The chemical problem at this site was how to grip a surface that mixes exposed glycine backbone, aromatic rings and flexible charged side chains. The target was a bacterial AMP-binding enzyme C-terminal domain-containing protein, and the binder was a nanobody. All structures and effects on binding were computed, and none was tested experimentally.

Target sequence: MYTGDIGVVDEDGFLSIVDRKKDVIITGGFNVYPKEVDEVLYEHPKILEACTIGVPDDYRGETVKAYVVLKPGETVTAEEVIAFCREKLSPYKVPRQVAFISEMPKSAVGKILRRELRDMEMKRKSNASQGAEKTAAAAN

Starting nanobody: QVQLQESGGGLVQPGGSLRLSCAASGTSFLSYLLGWYRQAPGKERELVASIFDDGGALYAESVEGRFTISRDNVKNTLYLQMNSLKPEDTAMYYCRDLVSNSWGQGTQVTVSS

Modelled complex:
Amino acid sequence: MYTGDIGVVDEDGFLSIVDRKKDVIITGGFNVYPKEVDEVLYEHPKILEACTIGVPDDYRGETVKAYVVLKPGETVTAEEVIAFCREKLSPYKVPRQVAFISEMPKSAVGKILRRELRDMEMKRKSNASQGAEKTAAAAN
Amino acid sequence: QVQLQESGGGLVQPGGSLRLSCAASGTSFLSYLLGWYRQAPGKERELVASIFDDGGALYAESVEGRFTISRDNVKNTLYLQMNSLKPEDTAMYYCRDLVSNSWGQGTQVTVSS
């Protein structure tokens, strides 16, 4: 359906119209804009690339998660990244989760593909659930 | 539908405190996510604080450290304790059940010498 908006078709069909309304994470009723969080993350001396997304939370709707690629040879913990953000962002904007990955999924033109990060998150949660069940069974 | 009623607003001097209450009436039950909004003259309505069923709370930057949201699930009541009030806190304050999208009618808070 066309309402005079410019539609850019990707694998999901309507990405650019949603982008016009700003990519926004809603957590506890508050709006968190991924770009604001990303800008803070890029200030961290050990971070090469960052992309913040909202991920489903069974109880809270969405929560803020940052995907981070570190500079070569660097190490930092999720808690250290979160603490860095806490110094620079209002508490509700601070990522509750940080995931470290070796490279960002990107389109042919170099744009980070948030959909693929969300897919990776869903797959990661599924594998973690299965692993926890196997570990519990093995402990008996 | 949920019917919400705010109370506790009034006139207070800078540096003062007020406690707002929001009660659900009838057979309505408050959901797992509640919030206080405010609308100052000439401004858009903004979320001030929200609280989950488990007591986890989030606050707008402008009120962090001064306001405390709380809820009593037995009494089906939401509260906002407002301390160290400033003239810029002057607004109509509304409670909202963010799940049912129900709003109260508002209670006026005026901070003035």

Numbering runs sequentially along each chain, without an antibody scheme, and every change was made in the binder.

In the starting model, binder Leu33 (CDR1) rested against target Gly28, whose backbone hydrogen-bonded to Ser50 (CDR2). Also in CDR2, Phe52 lay against target Gly28, Tyr59 and Arg60, and Leu58 against Gly28, Phe30 and Tyr92. Framework Leu47 covered target Gly29 and Phe30. Each candidate was compared with the parent sequence, meaning the best design up to that point.

The first candidate combined p.Asp54Met in CDR2 with p.Leu98Arg in CDR3 and was expected to reduce affinity sharply. Asp54 had only grazed target Tyr59, and Leu98 target Gly28 and Gly29. The candidate had no reliable binding pose, a loss those light contacts did not explain.

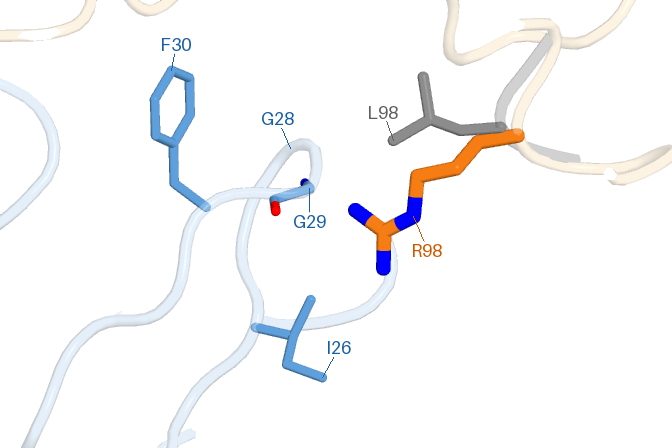
The p.Leu98Arg change on the parent pose near target Gly28 and Gly29, with the old side chain gray, the new one orange and target residues blue. In every panel, a dashed line is a polar contact in that particular model; the text goes by what most predictions agree on, which may be fewer bonds.

Pairing p.Phe52Met with p.Gly56Phe, both in CDR2, greatly reduced expected affinity. The ring against target Gly28, Tyr59 and Arg60 was gone, and another appeared where glycine had made no steady contact. The model could not place this binder confidently, and either change could have been responsible.

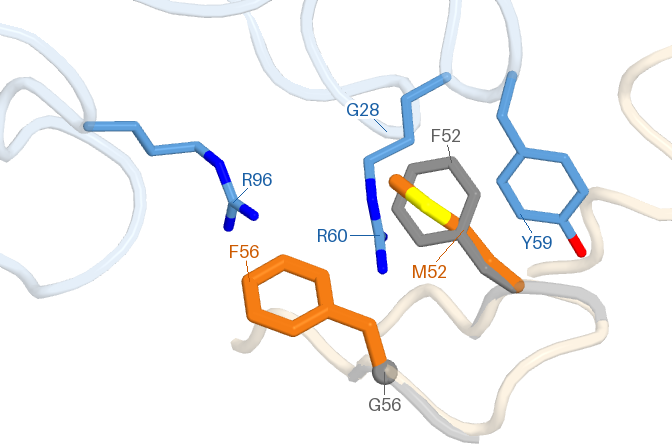
The p.Phe52Met and p.Gly56Phe changes on the parent pose, beside target Tyr59, Arg60 and Arg96.

In CDR1, p.Leu33Asn with p.Leu34Ala was expected to reduce affinity severely. Only Leu33 had steadily touched the target, at Gly28, and no dependable pose remained. A polar amide may have covered that glycine poorly, while alanine could have loosened the nanobody's own packing.

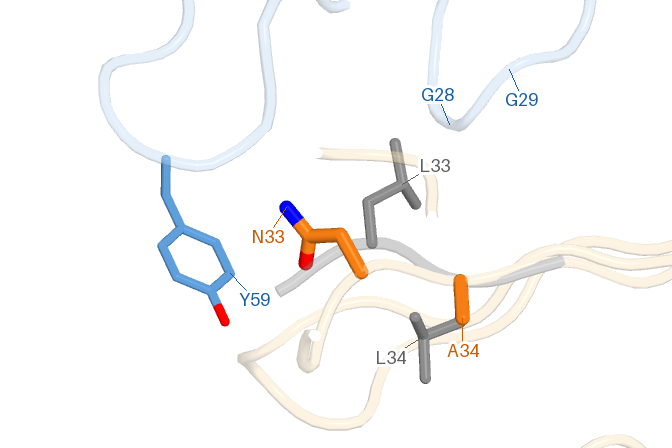
Target Gly28 and Gly29 with p.Leu33Asn and p.Leu34Ala, overlaid on the parent pose.

For p.Ser50Gly plus p.Phe52Val, the prediction was a large reduction in affinity. Both original residues had engaged target Gly28. The new arrangement was uncertain, but removing a hydroxyl and a ring plausibly left that backbone poorly held.

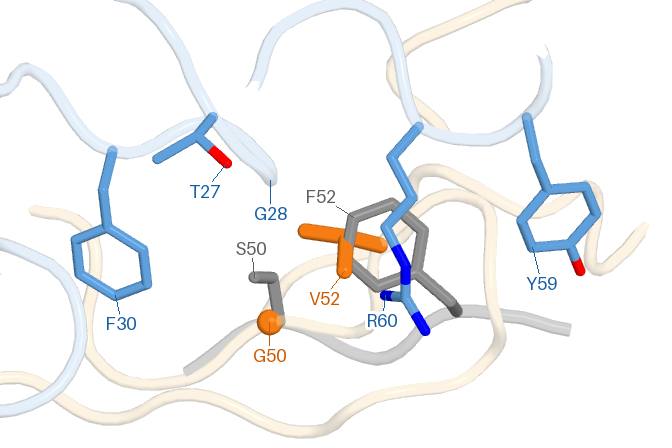
The p.Ser50Gly and p.Phe52Val changes on the parent pose, around target Gly28, Tyr59 and Arg60.

A candidate carrying p.Leu33Asn and p.Gly56Ser was expected to reduce affinity, and its contacts could not be assigned. Asn33 had now fared badly with different partners, suggesting that leucine against target Gly28 was useful.

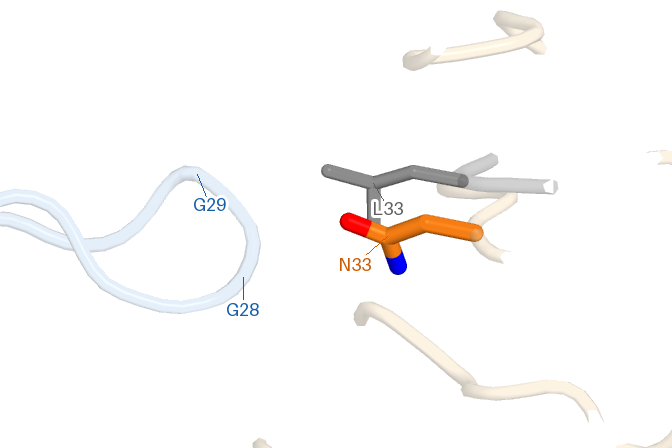
The p.Leu33Asn change beside target Gly28 and Gly29.

With p.Leu33Arg and p.Gly56Val, expected affinity fell steeply. No trustworthy pose emerged, although replacing the leucine on target Gly28 with arginine might have put positive charge uncomfortably near target Arg60.

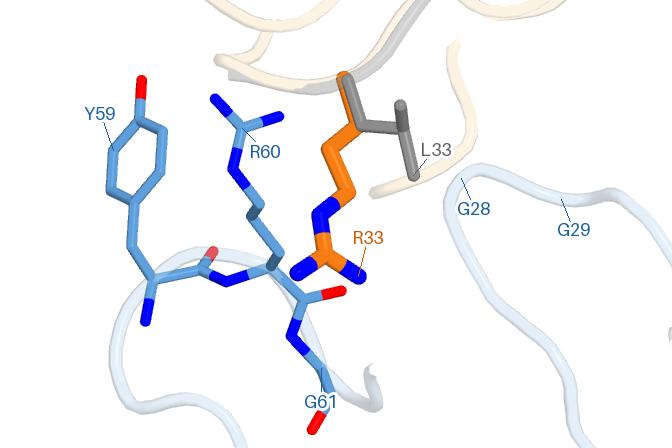
The p.Leu33Arg change on the parent pose, near target Gly28, Tyr59 and Arg60.

Combining p.Leu33Thr and p.Leu58Ile was expected to reduce affinity substantially. Between them, the leucines had covered target Gly28, Phe30 and Tyr92. Side chains that branch closer to the backbone may have fitted differently, but the placement was too uncertain to tell.

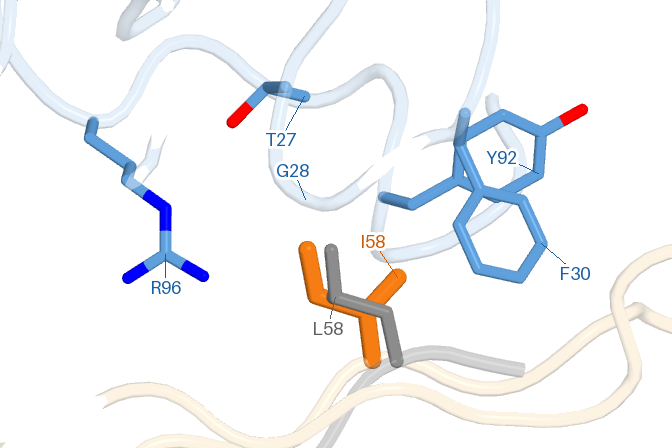
The p.Leu58Ile change among target Gly28, Phe30 and Tyr92.

The pair p.Phe52Asp and p.Gly56Gln reduced predicted affinity. An acid near target Arg60 was chemically reasonable, yet no convincing pose showed anything replacing the packing that Phe52 had supplied.

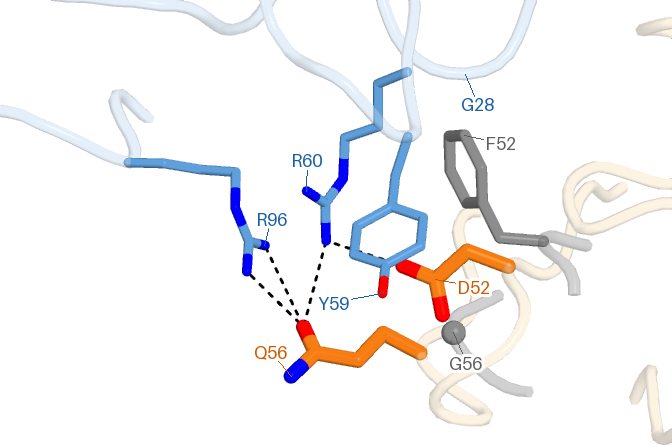
Target Tyr59, Arg60 and Arg96 around p.Phe52Asp and p.Gly56Gln.

In CDR2, p.Leu58Phe with p.Tyr59Glu was also expected to reduce affinity. Leu58 had sat against target Phe30 and Tyr92, which the binder's own Tyr59 only brushed. Extra bulk or charge beside those rings may have been unwelcome, though the new contacts were unresolved.

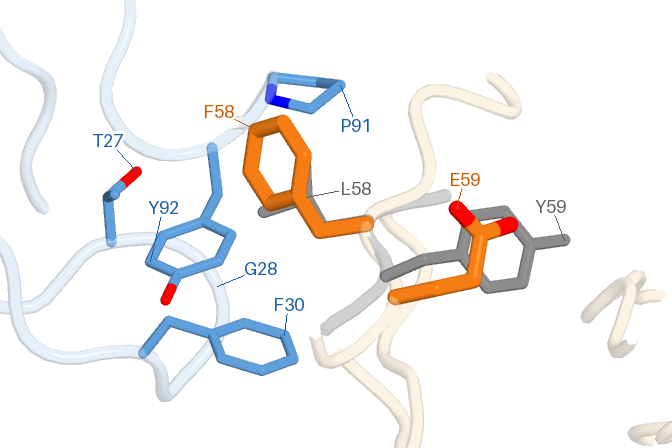
Binder changes p.Leu58Phe and p.Tyr59Glu beside target Phe30 and Tyr92.

Combining p.Tyr32Lys in CDR1 with p.Gly56Glu was expected to enhance affinity. Tyr32 had leaned on target Tyr59, whereas Lys32 hydrogen-bonded to the backbone of target Asp58. Glu56 lay against target Arg60 and formed salt bridges with it and Arg96, charges that glycine had left unused. Target Tyr59 lost contact with binder Phe52 but gained a hydrogen bond from Asp53 and packing from Asp54. This polar network plausibly explained the gain, and both changes entered the parent sequence.

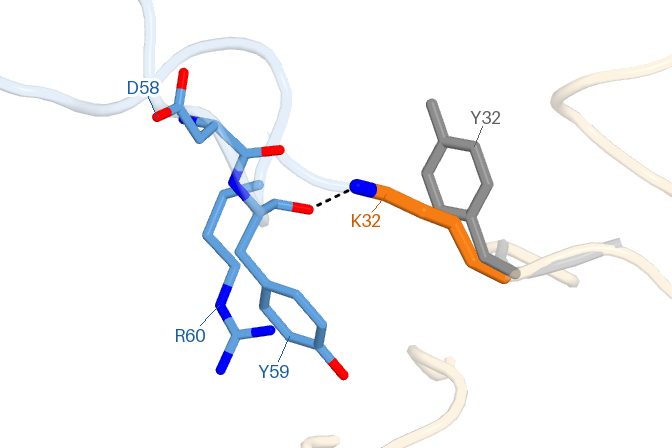
The p.Tyr32Lys change near target Asp58, Tyr59 and Arg60.

Applying p.Glu56Gly and p.Leu58Ile left expected affinity essentially unchanged. The salt bridges from binder positions 54 and 56 disappeared, along with hydrogen bonds to target Tyr59. However, Ile58 kept target Phe30 and Tyr92 while adding Gly28, and binder Phe52 regained target Tyr59. Packing may have offset the polar losses, or Lys32 may have supplied much of the earlier gain. The parent sequence was retained.

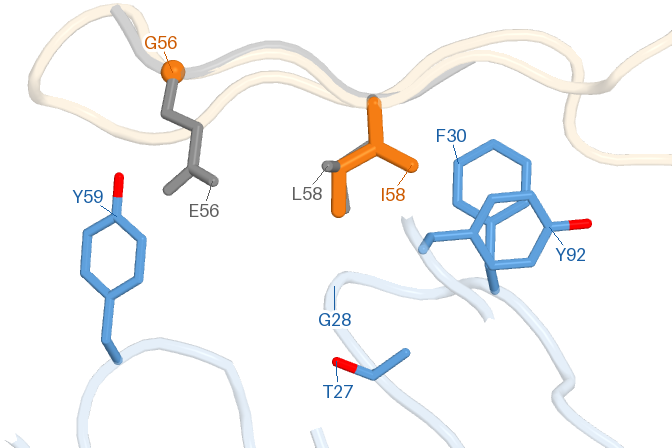
The p.Glu56Gly and p.Leu58Ile changes near target Phe30, Tyr59 and Tyr92, with the parent laid onto the new pose.

Together, p.Phe52Leu and p.Leu98Thr were expected to reduce affinity greatly. Leu52 still reached target Arg60 but no longer Gly28, and Thr98 made no steady contact. Binder Asp53 and Asp54 lost polar links to the target Tyr59–Arg60 loop, while framework Glu61 approached the like-charged target Glu36. The damage thus seemed spread across the interface.

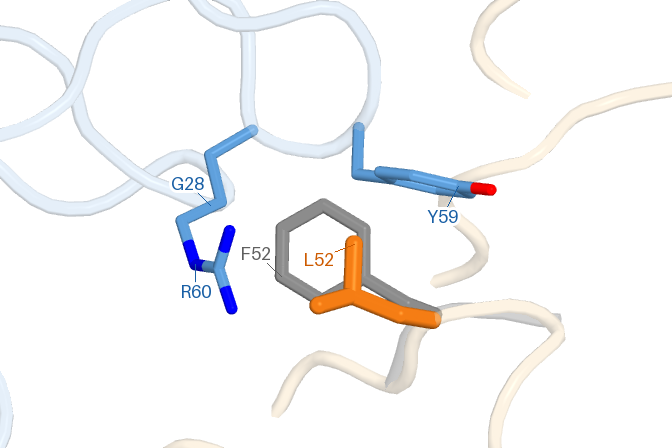
Target Gly28, Tyr59 and Arg60 around p.Phe52Leu.

For p.Ser50Gly with p.Asp53Asn, affinity was expected to drop sharply. The original residues had hydrogen-bonded to target Gly28 and Tyr59, respectively. No firm pose was found, but another setback involving Gly50 suggested that the serine hydroxyl mattered.

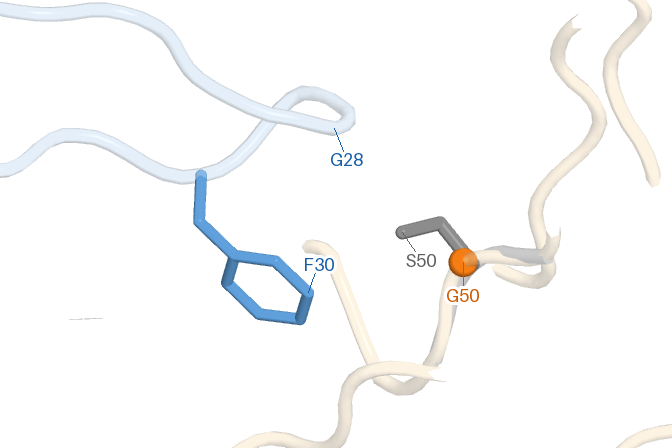
The p.Ser50Gly change on the parent pose, beside target Gly28 and Phe30.

Introducing p.Phe52Gln and p.Leu98Ser strongly reduced predicted affinity. Both put polar groups where hydrophobic ones had met or skimmed target Gly28. With the binding geometry unsettled, their contributions could not be separated.

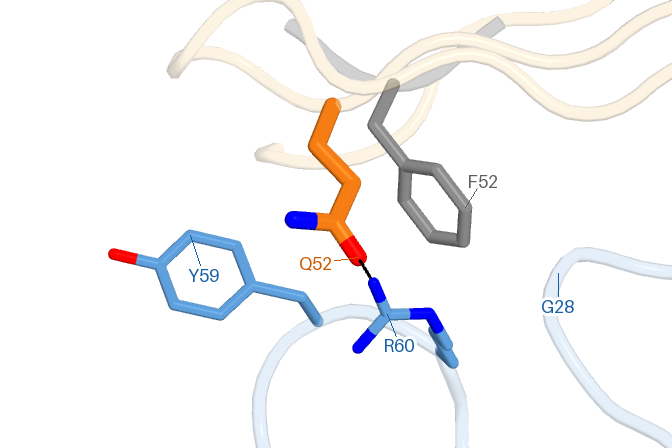
The p.Phe52Gln change near target Gly28, Tyr59 and Arg60.

The candidate with p.Asp54Trp and p.Leu58Thr was expected to lose much of its affinity. Trp54 still touched target Tyr59 but lacked aspartate's hydrogen bonds to it and the salt bridge to target Arg60. Binder Asp53 also lost its hydrogen bond, and Glu56 its packing on that arginine. Thr58 retained target Phe30 and Tyr92, so the broken polar network seemed the likelier cause.

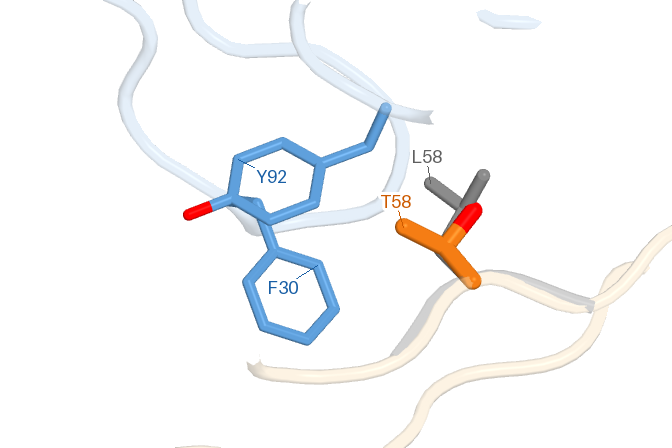
The p.Leu58Thr change beside target Phe30 and Tyr92, with the parent laid onto the new pose.

Pairing p.Leu33Lys with p.Asp53Asn was expected to reduce affinity severely. The replaced residues had covered target Gly28 and hydrogen-bonded to target Tyr59. Although the pose was indeterminate, adding a positive charge while removing a negative one plausibly suited target Arg60 poorly.

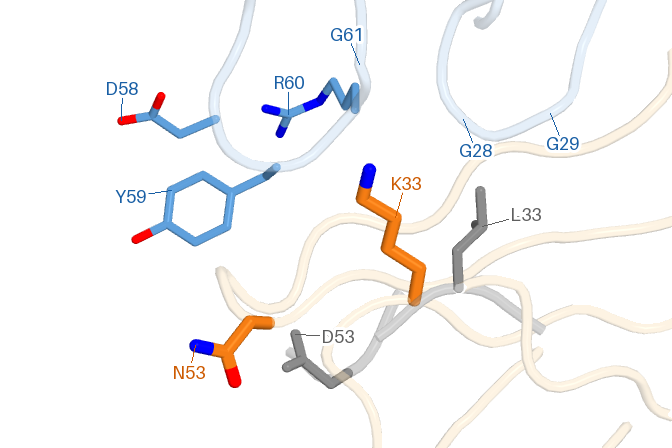
The p.Leu33Lys and p.Asp53Asn changes near target Gly28, Tyr59 and Arg60.

With p.Ser50Tyr and p.Glu56Trp came a large reduction in expected affinity. Bulky rings replaced the serine bonded to target Gly28 and the acid bridging target Arg60 and Arg96. Crowding was a possible cause, but no credible pose confirmed it.

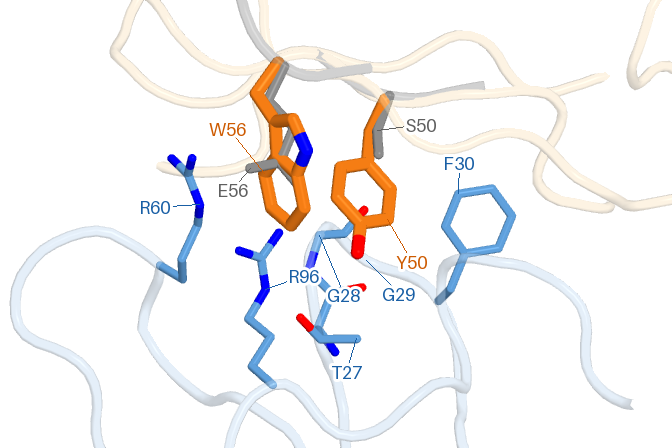
The p.Ser50Tyr and p.Glu56Trp changes on the parent pose, near target Gly28, Arg60 and Arg96.

Together, p.Phe52Ser and p.Glu56Asp were expected to enhance affinity. Where Phe52 had pressed against target Gly28 and Arg60, Ser52 touched target Tyr59 and hydrogen-bonded to Arg60. The shorter Asp56 kept the salt bridges to target Arg60 and Arg96. Framework Ala60 gained contact with target Phe30, although Asp53 and the Asp54 backbone interaction no longer supplied their hydrogen bonds to target Tyr59. The smaller side chains may have fitted well as a pair, and both were carried forward.

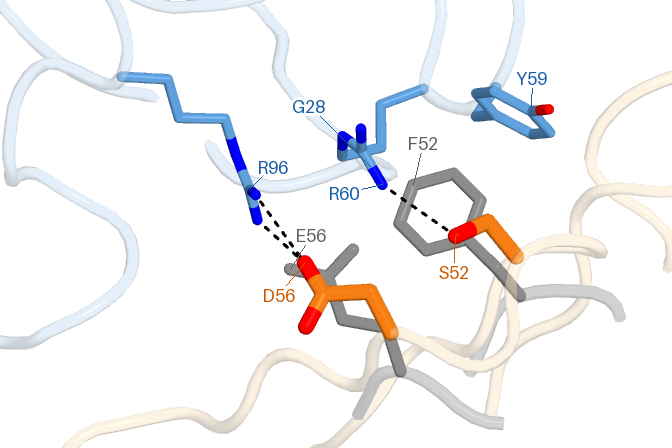
The p.Phe52Ser and p.Glu56Asp changes beside target Tyr59, Arg60 and Arg96.

That candidate was the best overall, carrying p.Tyr32Lys, p.Phe52Ser and p.Gly56Asp relative to the start. These were expected to enhance affinity greatly, though confidence in the modeled interface was only moderate.

Final nanobody: QVQLQESGGGLVQPGGSLRLSCAASGTSFLSKLLGWYRQAPGKERELVASISDDGDALYAESVEGRFTISRDNVKNTLYLQMNSLKPEDTAMYYCRDLVSNSWGQGTQVTVSS

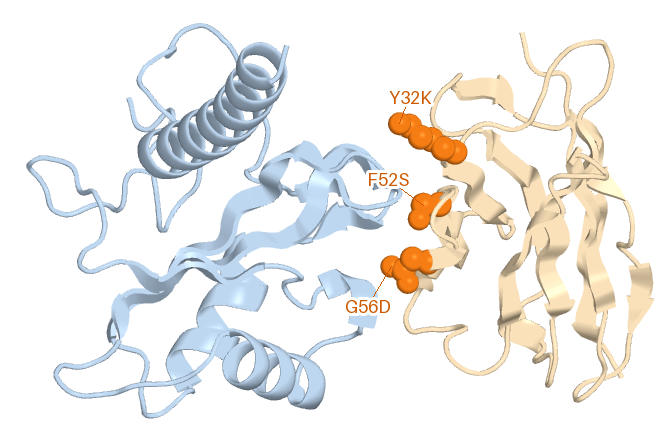
The whole final complex, with the target pale blue, the binder pale orange and side chains differing from the start as orange spheres.

The predictions favored a hydrophobic patch bordered by polar and acidic groups. Binder Leu33, Leu47, Leu58 and Ala60 covered the target's Thr27–Phe30 turn and Tyr92, while Ser50 and Lys32 bonded to the backbone of target Gly28 and Asp58, respectively. Binder acids met the basic residues: Asp54 paired with target Arg60, Asp56 with Arg60 and Arg96, and Glu61 with Lys93.

Because changes always came in pairs, preferences at single positions remained inferences. The models favored keeping Leu33, Ser50 and the aspartates at 53 and 54, with an aliphatic residue at 58. At position 52 they supported phenylalanine or, better, serine accompanied by Asp56. They disfavored candidates with polar or positive residues at 33, glycine at 50, or bulky rings at 50, 54 and 56.